Substitutions in a minibinder against a PRORP pentacotripeptide-repeat region

The target is the pentacotripeptide-repeat region of a PRORP domain-containing protein from the BOP clade.

Target sequence: MKRTEEALGVLLHRMPDDLPNAISYSVILKSFCDSGRSQLALDLLQMMAKKGADHSPDVVAYNMVIDGFFKEGEVSKACDLFHEMIQQGVVPTVVTYNSVIDALCKARAMDKAEVVLRSMVHNGVHPNTVTYNSLIQGLWDS

Starting binder sequence: MTKEELEAMYQKRIEELQAKGTVTEDEAFEAIMEIHDTAAAENDPGLIPVHEDAIERVFNLWKASQ

Predicted complex (target, then binder):
């Protein structure tokens, strides 16, 4: 009790750039993802989204958990979260799309990679050399 | 702080939450932020599993209250 209150009191006296915020959550999210516990990272991410305002997850937070799911072999969860970020109004960048397409190709989910590629084009994000290289490598053993 | 002292501190906090009977989303969020702030202050990679276990236990209490 007292030591927790002392720790909280110290952080409340820090400069504004040291205050708990979305950056602080990214540290926790990364730790969970790096330890193979991306479902806990998702639980926290969804709590952040519900809180809104200064706690709202950004593209970096979503990408981190999506990548964590891919590394754990949870392709369906990664795809569901990718669509959820779009539904929440968090706009994927070309880097986001390329990372998802590459991970899907490496997971041999070429049908899902095509769906993501069509979404990329539909939303006006132009595929680049990284996009095509990932697709070519995914098709190599087909 | 030693691993044992940290574990005892988190156990006491978890017991306080359990004693309430139900844990609201705001209470879970506050507890998770307290654990994060403690972890940042300790800045010890060897203690990261202790902090993560505590956060997971708070999530479990909150989910059980839903």
């Amino acid at each position: 009790m007292k030591r927790t209150e002392e720790a909280l009191g110290v952080l409340l006296h820090r400069m504004p750039d040291d205050l708990p915020n979305a950056i602080s959550y990214s540290v926790i999210l990364k730790s969970f993802c790096d330890s193979g516990r991306s479902q806990l990272a998702l639980d926290l991410l969804q709590m952040m989204a519900k809180k809104g305002a200064d706690h709202s997850p950004d593209v970096v937070a979503y990408n981190m958990v999506i990548d964590g799911f891919f590394k754990e072999g949870e392709v369906s969860k990664a795809c569901d979260l990718f669509h959820e970020m779009i539904q929440q109004g968090v706009v994927p960048t070309v880097v986001t799309y390329n990372s998802v397409i590459d991970a899907l190709c490496k997971a041999r989910a070429m049908d899902k990679a095509e769906v993501v590629l069509r979404s990329m084009v539909h939303n006006g994000v132009h595929p680049n050399t990284v996009t095509y290289n990932s697709l070519i490598q995914g098709l190599w053993d087909s | 702080m030693t691993k044992e002292e940290l574990e005892a501190m988190y156990q006491k906090r978890i017991e306080e939450l359990q004693a309430k009977g139900t844990v609201t989303e705001d209470e879970a969020f506050e507890a998770i932020m307290e654990i994060h702030d403690t972890a940042a202050a300790e800045n010890d990679p060897g203690l990261i599993p202790v902090h993560e276990d505590a956060i997971e236990r708070v999530f479990n209490l909150w989910k059980a209250s839903q």

Every structure here is predicted, and every statement about binding is inferred from those predictions rather than measured.

The first variant has glutamine in place of Asp26, in the binder's second helix. The starting design has no reliable docked position, so the aspartate has no known partner. Predicted affinity is about the same. Removing this negative charge leaves the placement uncertain, and the starting sequence remains the working design.

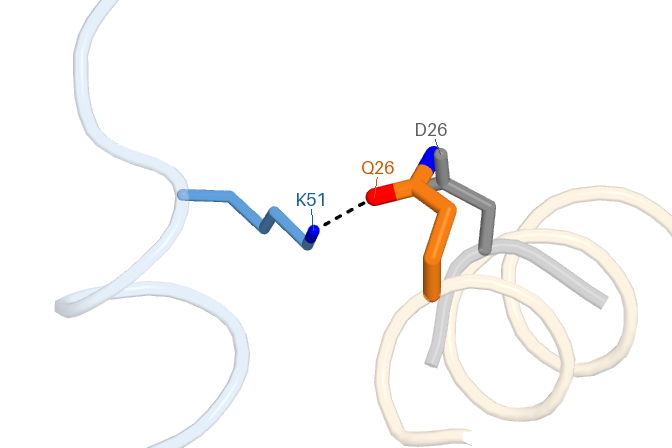
Glutamine in place of binder Asp26 near target Lys51, with the old side chain gray, the new one orange and the target blue. Here and below, any dashes link polar atoms that lie close in one sampled model; only those that persist from model to model count as bonds in the text.

Histidine in place of Glu34 alters another acidic residue of the second helix, again with no assignable contacts. The variant is expected to bind much as the working design does. It too fails to settle against the target, and it is set aside.

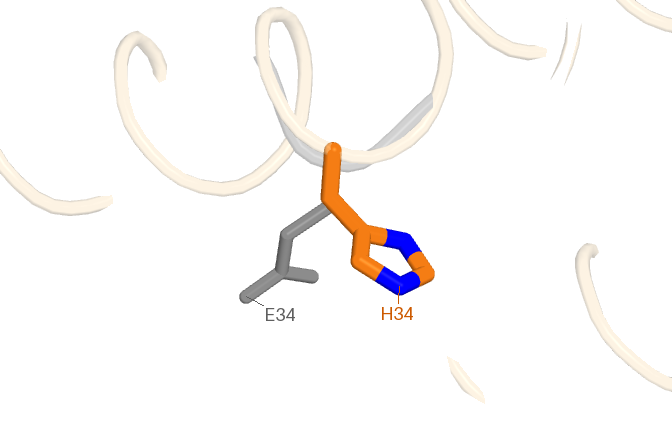
Histidine in place of binder Glu34, with no target residue close enough to draw.

In the third helix, alanine goes in place of Glu52, whose partners are likewise unknown. This variant is expected to be a much stronger binder and becomes the working design. The complex now has a credible arrangement, with Ala52 against the target's Phe32. A glutamate there would probably have to bury its charge beside an aromatic ring, whereas alanine offers a small nonpolar surface and favors the helix.

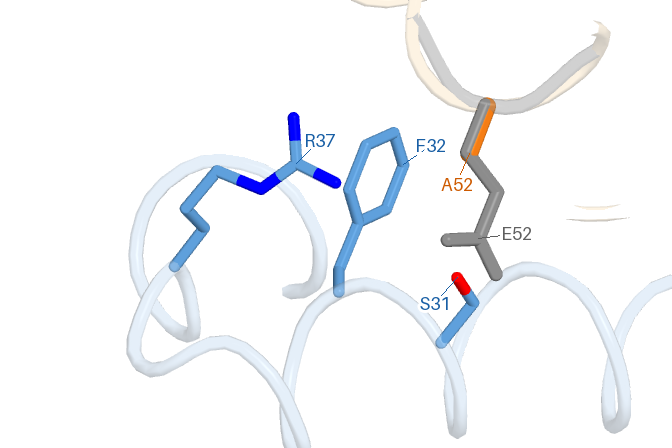
Alanine in place of binder Glu52, with target Ser31, Phe32 and Arg37.

Next comes histidine in place of Ile48, a third-helix residue that rests against the target's Val27. The substitution is expected to reduce affinity, so isoleucine stays. Histidine still reaches Val27, but its polar ring may be a poorer neighbor for valine's methyl groups than an aliphatic side chain is.

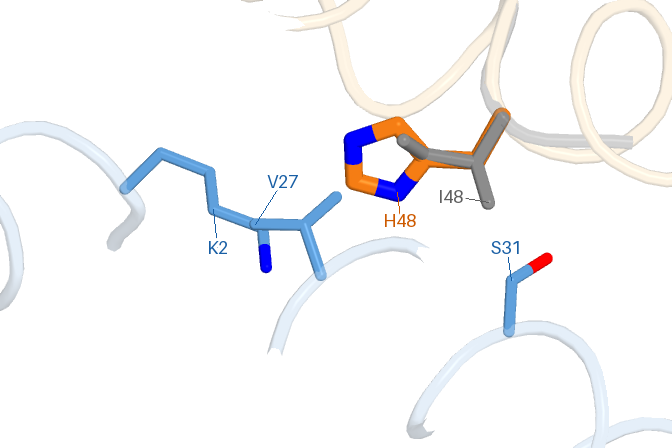
Histidine in place of binder Ile48, with target Lys2, Val27 and Ser31.

Aspartate in place of Glu25 shortens a second-helix side chain that lies along the target's Lys50 and forms a salt bridge with it. The result is expected to be a weaker binder and is dropped. The salt bridge survives, but the packing against the lysine does not. Glutamate's extra methylene group seems to contribute something that charge alone cannot.

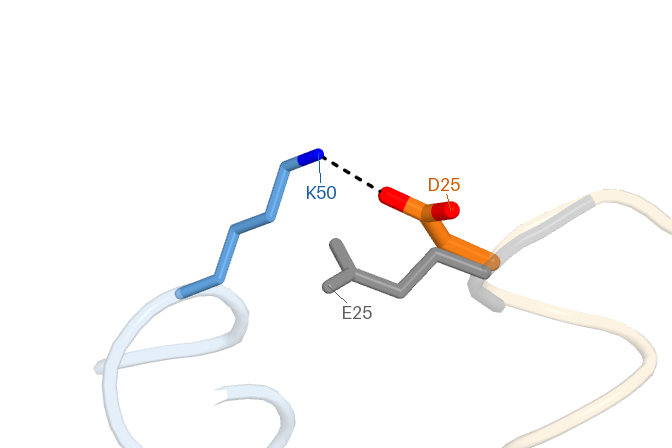
Aspartate in place of binder Glu25, with target Lys50.

Arginine in place of Asn43 changes a loop residue between the second and third helices that has no lasting contact with the target. Expected affinity hardly moves. Despite its reach and charge, arginine finds no steady partner either, and the working design keeps asparagine.

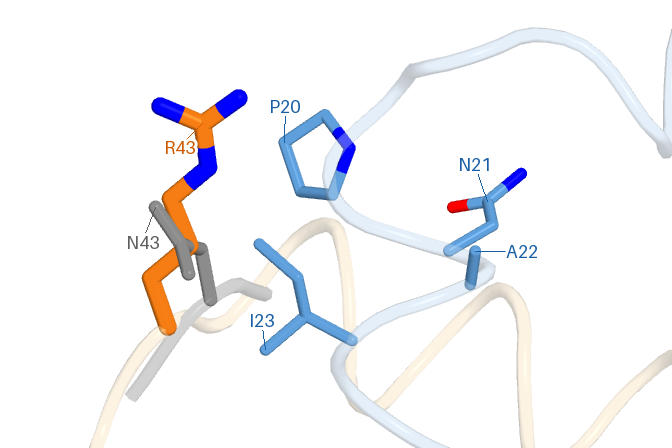
Arginine in place of binder Asn43, with target Pro20, Asn21, Ala22 and Ile23.

Another variant puts arginine in place of Asn60, a third-helix residue that does not engage the target. It is expected to be a comparable binder and is not adopted. The arginine also stays clear of the target, which suggests that this position lies outside the binding face.

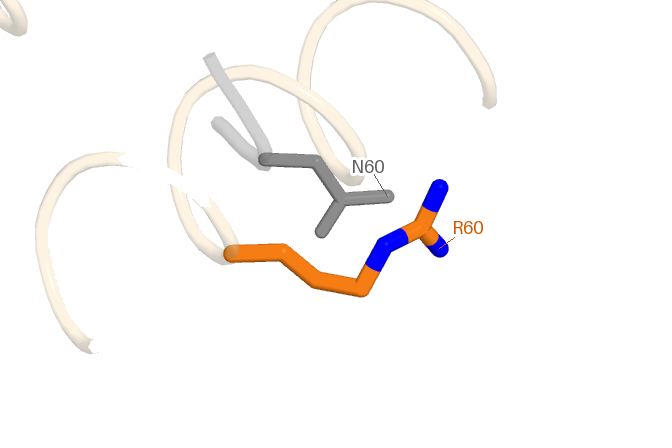
Arginine in place of binder Asn60, with no target residue close enough to draw.

Tryptophan in place of Ala40 adds bulk to the second helix, where the alanine makes no consistent target contact at this stage. Predicted binding is essentially unchanged, and alanine stays. The ring gains no stable contact, so its large surface apparently has nothing to bury itself against.

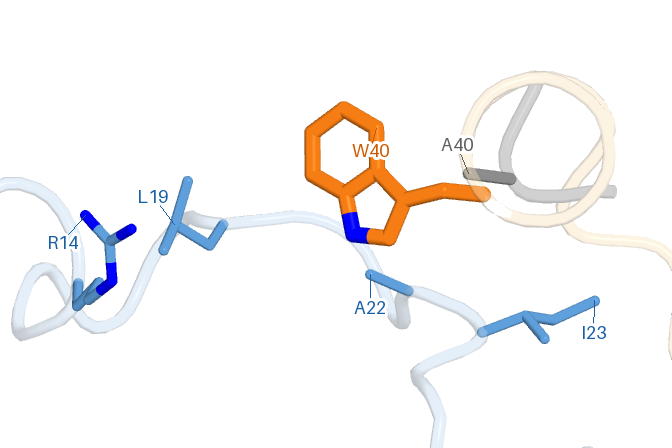
Tryptophan in place of binder Ala40, with target Arg14, Leu19, Ala22 and Ile23.

Alanine in place of Ile48 trims the side chain that meets the target's Val27. The substitution is expected to leave affinity about where it was, and the working design keeps isoleucine. Alanine still touches Val27, and the binder's His51 picks up a contact with the target's Ile28, perhaps offsetting the lost bulk. Together with the histidine variant, this suggests that nonpolar character matters more than size at position 48.

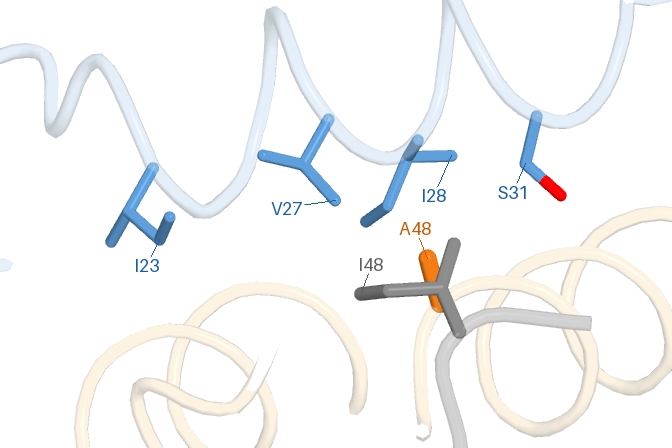
Alanine in place of binder Ile48, with target Ile23, Val27, Ile28 and Ser31.

Farther along the third helix, leucine goes in place of Phe59, whose ring contacts the target's Asp43, Leu44 and Met47. The substitution is expected to enhance affinity and joins the working design. Of those partners, leucine keeps only Asp43 in this variant, but the binder shifts on the target. Binder Ile32 now meets target Leu44 and binder Glu56 meets target Phe32, while the salt bridge from binder Asp53 to target Arg37 is lost. The smaller side chain plausibly lets both helices seat better, so the benefit may lie with its neighbors.

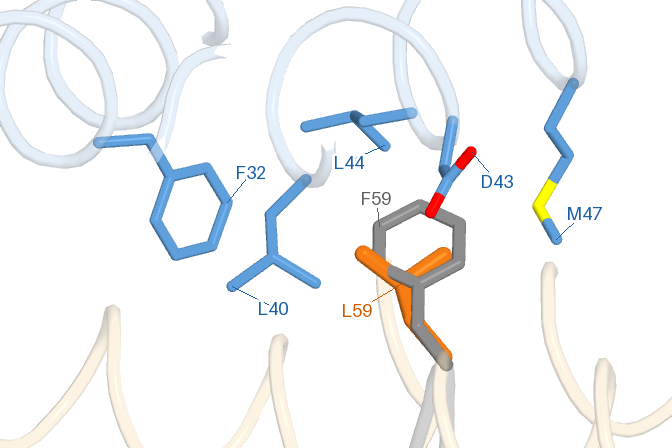
Leucine in place of binder Phe59, with target Phe32, Leu40, Asp43, Leu44 and Met47.

Glycine in place of Trp62 removes a third-helix side chain that lies against the target's Met47. This variant is expected to be a far weaker binder and is discarded. Glycine has no steady target contact and the binder moves; the Asp53 salt bridge to target Arg37 returns without making up the difference. The loss of aromatic cover over methionine is a likely cause, though glycine may also loosen the helix.

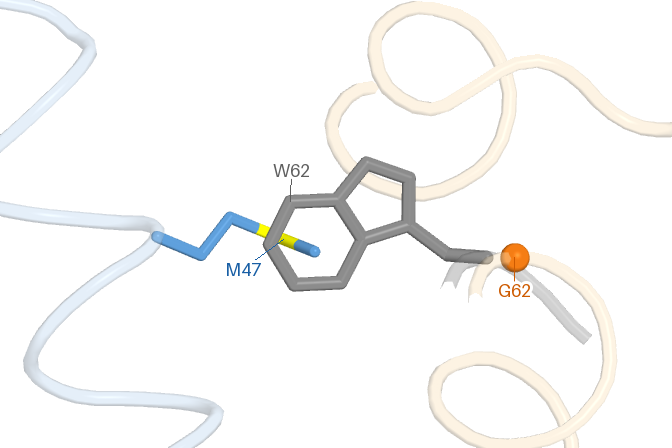
Glycine in place of binder Trp62, with target Met47.

Back in the second helix, leucine goes in place of His36, which touches the target's Ser24 and Tyr25 and hydrogen-bonds to Ser24. A stronger binder is expected, and the substitution is carried forward. Leucine keeps both neighbors, adds target Asn21 and has a backbone hydrogen bond with Ser24. Elsewhere, binder Phe29 and Met33 gain contact with target Met48, and binder Asp37 hydrogen-bonds to Asn21. Leucine's shape appears to let this whole stretch of helix fit more closely, even though some of its partners are polar.

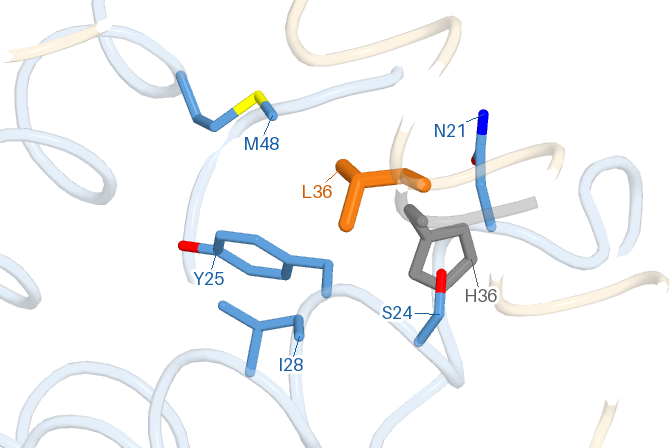
Leucine in place of binder His36, with target Asn21, Ser24, Tyr25, Ile28 and Met48.

Glutamate in place of Asp26 lengthens a side chain that now forms a salt bridge with the target's Lys51. No real change in affinity is expected, and aspartate is retained. Glutamate makes the same bridge, probably because the flexible lysine can meet an acid of either length.

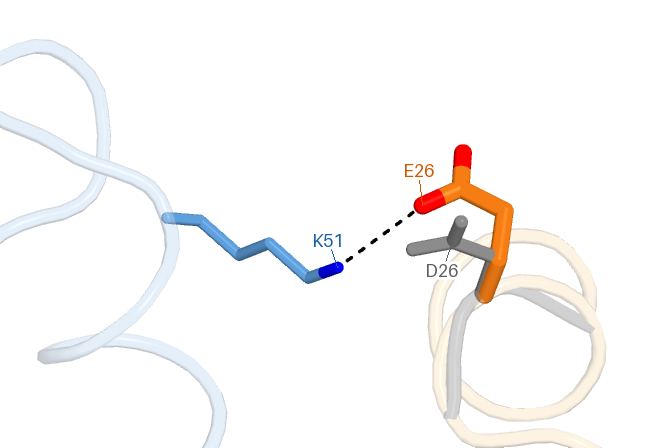
Glutamate in place of binder Asp26, with target Lys51.

Arginine in place of Glu56 reverses a charge in the third helix. The glutamate lies against the target's Phe32 and Leu40 and forms a salt bridge with its Arg37. The substitution is expected to reduce affinity sharply and is rejected. The variant no longer docks in any dependable way, so its contacts cannot be read. Trading attraction to Arg37 for repulsion is the likely reason, possibly compounded by arginine's size.

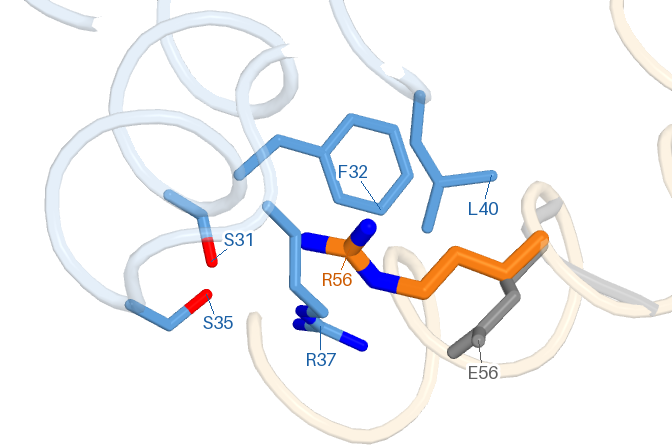
Arginine in place of binder Glu56, with target Ser31, Phe32, Ser35, Arg37 and Leu40.

Alanine in place of Leu36 cuts back the side chain that contacts the target's Asn21, Ser24 and Tyr25. This variant is expected to be a weaker binder, so leucine stays. The Tyr25 contact and the backbone hydrogen bond to Ser24 persist, but packing against Asn21 and Ser24 goes. Binder Met33 also loses target Met48 and binder Asp37 loses its bond to Asn21, although binder Glu25 gains packing against target Lys50. With both histidine and alanine falling short, the site seems to need a nonpolar side chain with enough volume to fill it.

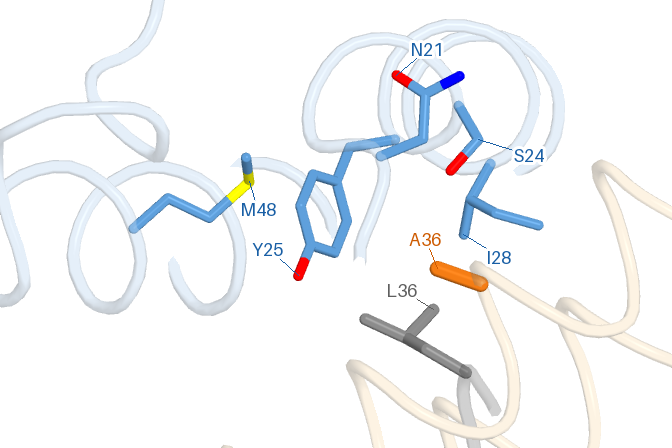
Alanine in place of binder Leu36, with target Asn21, Ser24, Tyr25, Ile28 and Met48.

Tyrosine in place of Ile32 brings an aromatic ring to a second-helix position that touches the target's Leu44 and Met47. A large drop in affinity is expected, and the variant is not kept. Tyrosine holds both contacts and reaches Met48, while binder Glu25 and Leu59 gain packing against target Lys50 and Met47, respectively. However, binder Met33 loses Met48, and the hydrogen bonds from binder Leu36 and Asp37 to target Ser24 and Asn21 disappear. The ring may wedge the helix away from the target, costing more than its own contacts return.

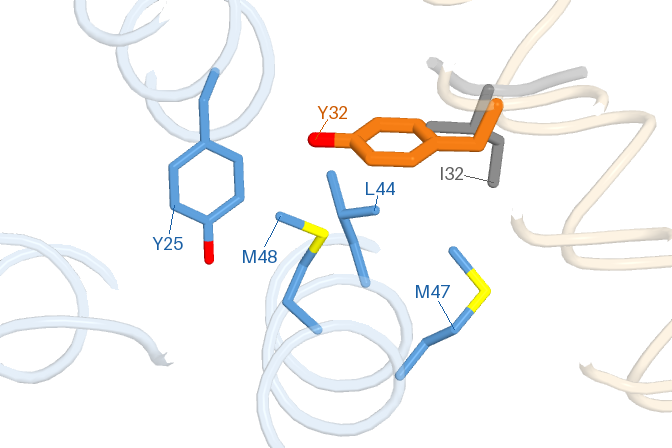
Tyrosine in place of binder Ile32, with target Tyr25, Leu44, Met47 and Met48.

Arginine in place of Met33 charges the next residue of that helix, which rests against the target's Met48. The substitution is expected to reduce affinity, and methionine remains. Arginine makes no lasting target contact, and binder Asp37 again loses its bond to Asn21. Binder Glu25 gains packing against target Lys50 and Lys51 and a salt bridge to the latter, but this does not compensate. The charged group probably favors water over the nonpolar surface that methionine covered.

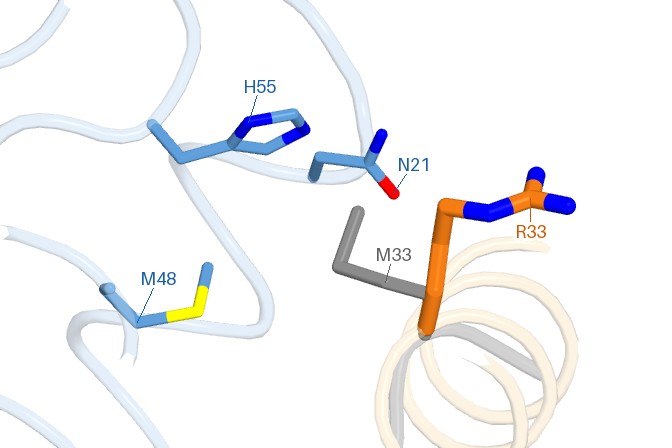
Arginine in place of binder Met33, with target Asn21, Met48 and His55.

The best design overall has alanine in place of Glu52, leucine in place of Phe59 and leucine in place of His36. It is expected to be a much stronger binder than the starting design, and its interface is predicted with confidence.

Final binder sequence: MTKEELEAMYQKRIEELQAKGTVTEDEAFEAIMEILDTAAAENDPGLIPVHADAIERVLNLWKASQ

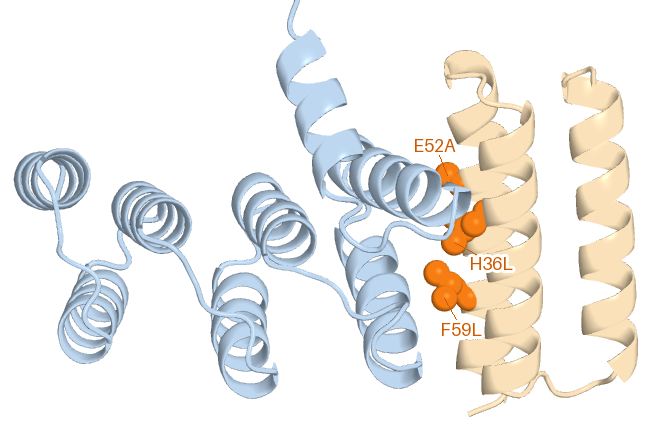
The final complex, with the target pale blue, the binder pale orange and the side chains that differ from the start as orange spheres.

Against this target, the predictions favor closely fitted nonpolar side chains along the binder's second and third helices. They prefer alanine at position 52 against target Phe32, leucine at 59 beside Asp43 and Leu44, and leucine at 36 against Asn21, Ser24 and Tyr25. The target's Leu44, Met47 and Met48 form a patch that is well served by binder Ile32, Met33 and Trp62. Binder Phe29 shares that patch, and binder Ile55 meets target Ile28 and Phe32, though neither was varied. Position 48, against target Val27, accepts isoleucine or alanine.

Around this core, the predictions favor acids facing the target's basic residues: Glu56 for Arg37, Glu25 for Lys50, and either acid at 26 for Lys51. The hydrogen bond from binder Asp37 to target Asn21 and the salt bridge from binder Lys63 to target Asp43 complete the polar contacts, but were not tested directly.

The predictions argue against glutamate at 52, arginine at 33 or 56, histidine at 36 or 48, aromatic bulk at 32 or 59, and shortening the side chains at 25, 36 or 62. Larger residues at 40, 43 and 60 brought no computed gain. A new contact is worth having here mainly when the rest of the helix stays seated.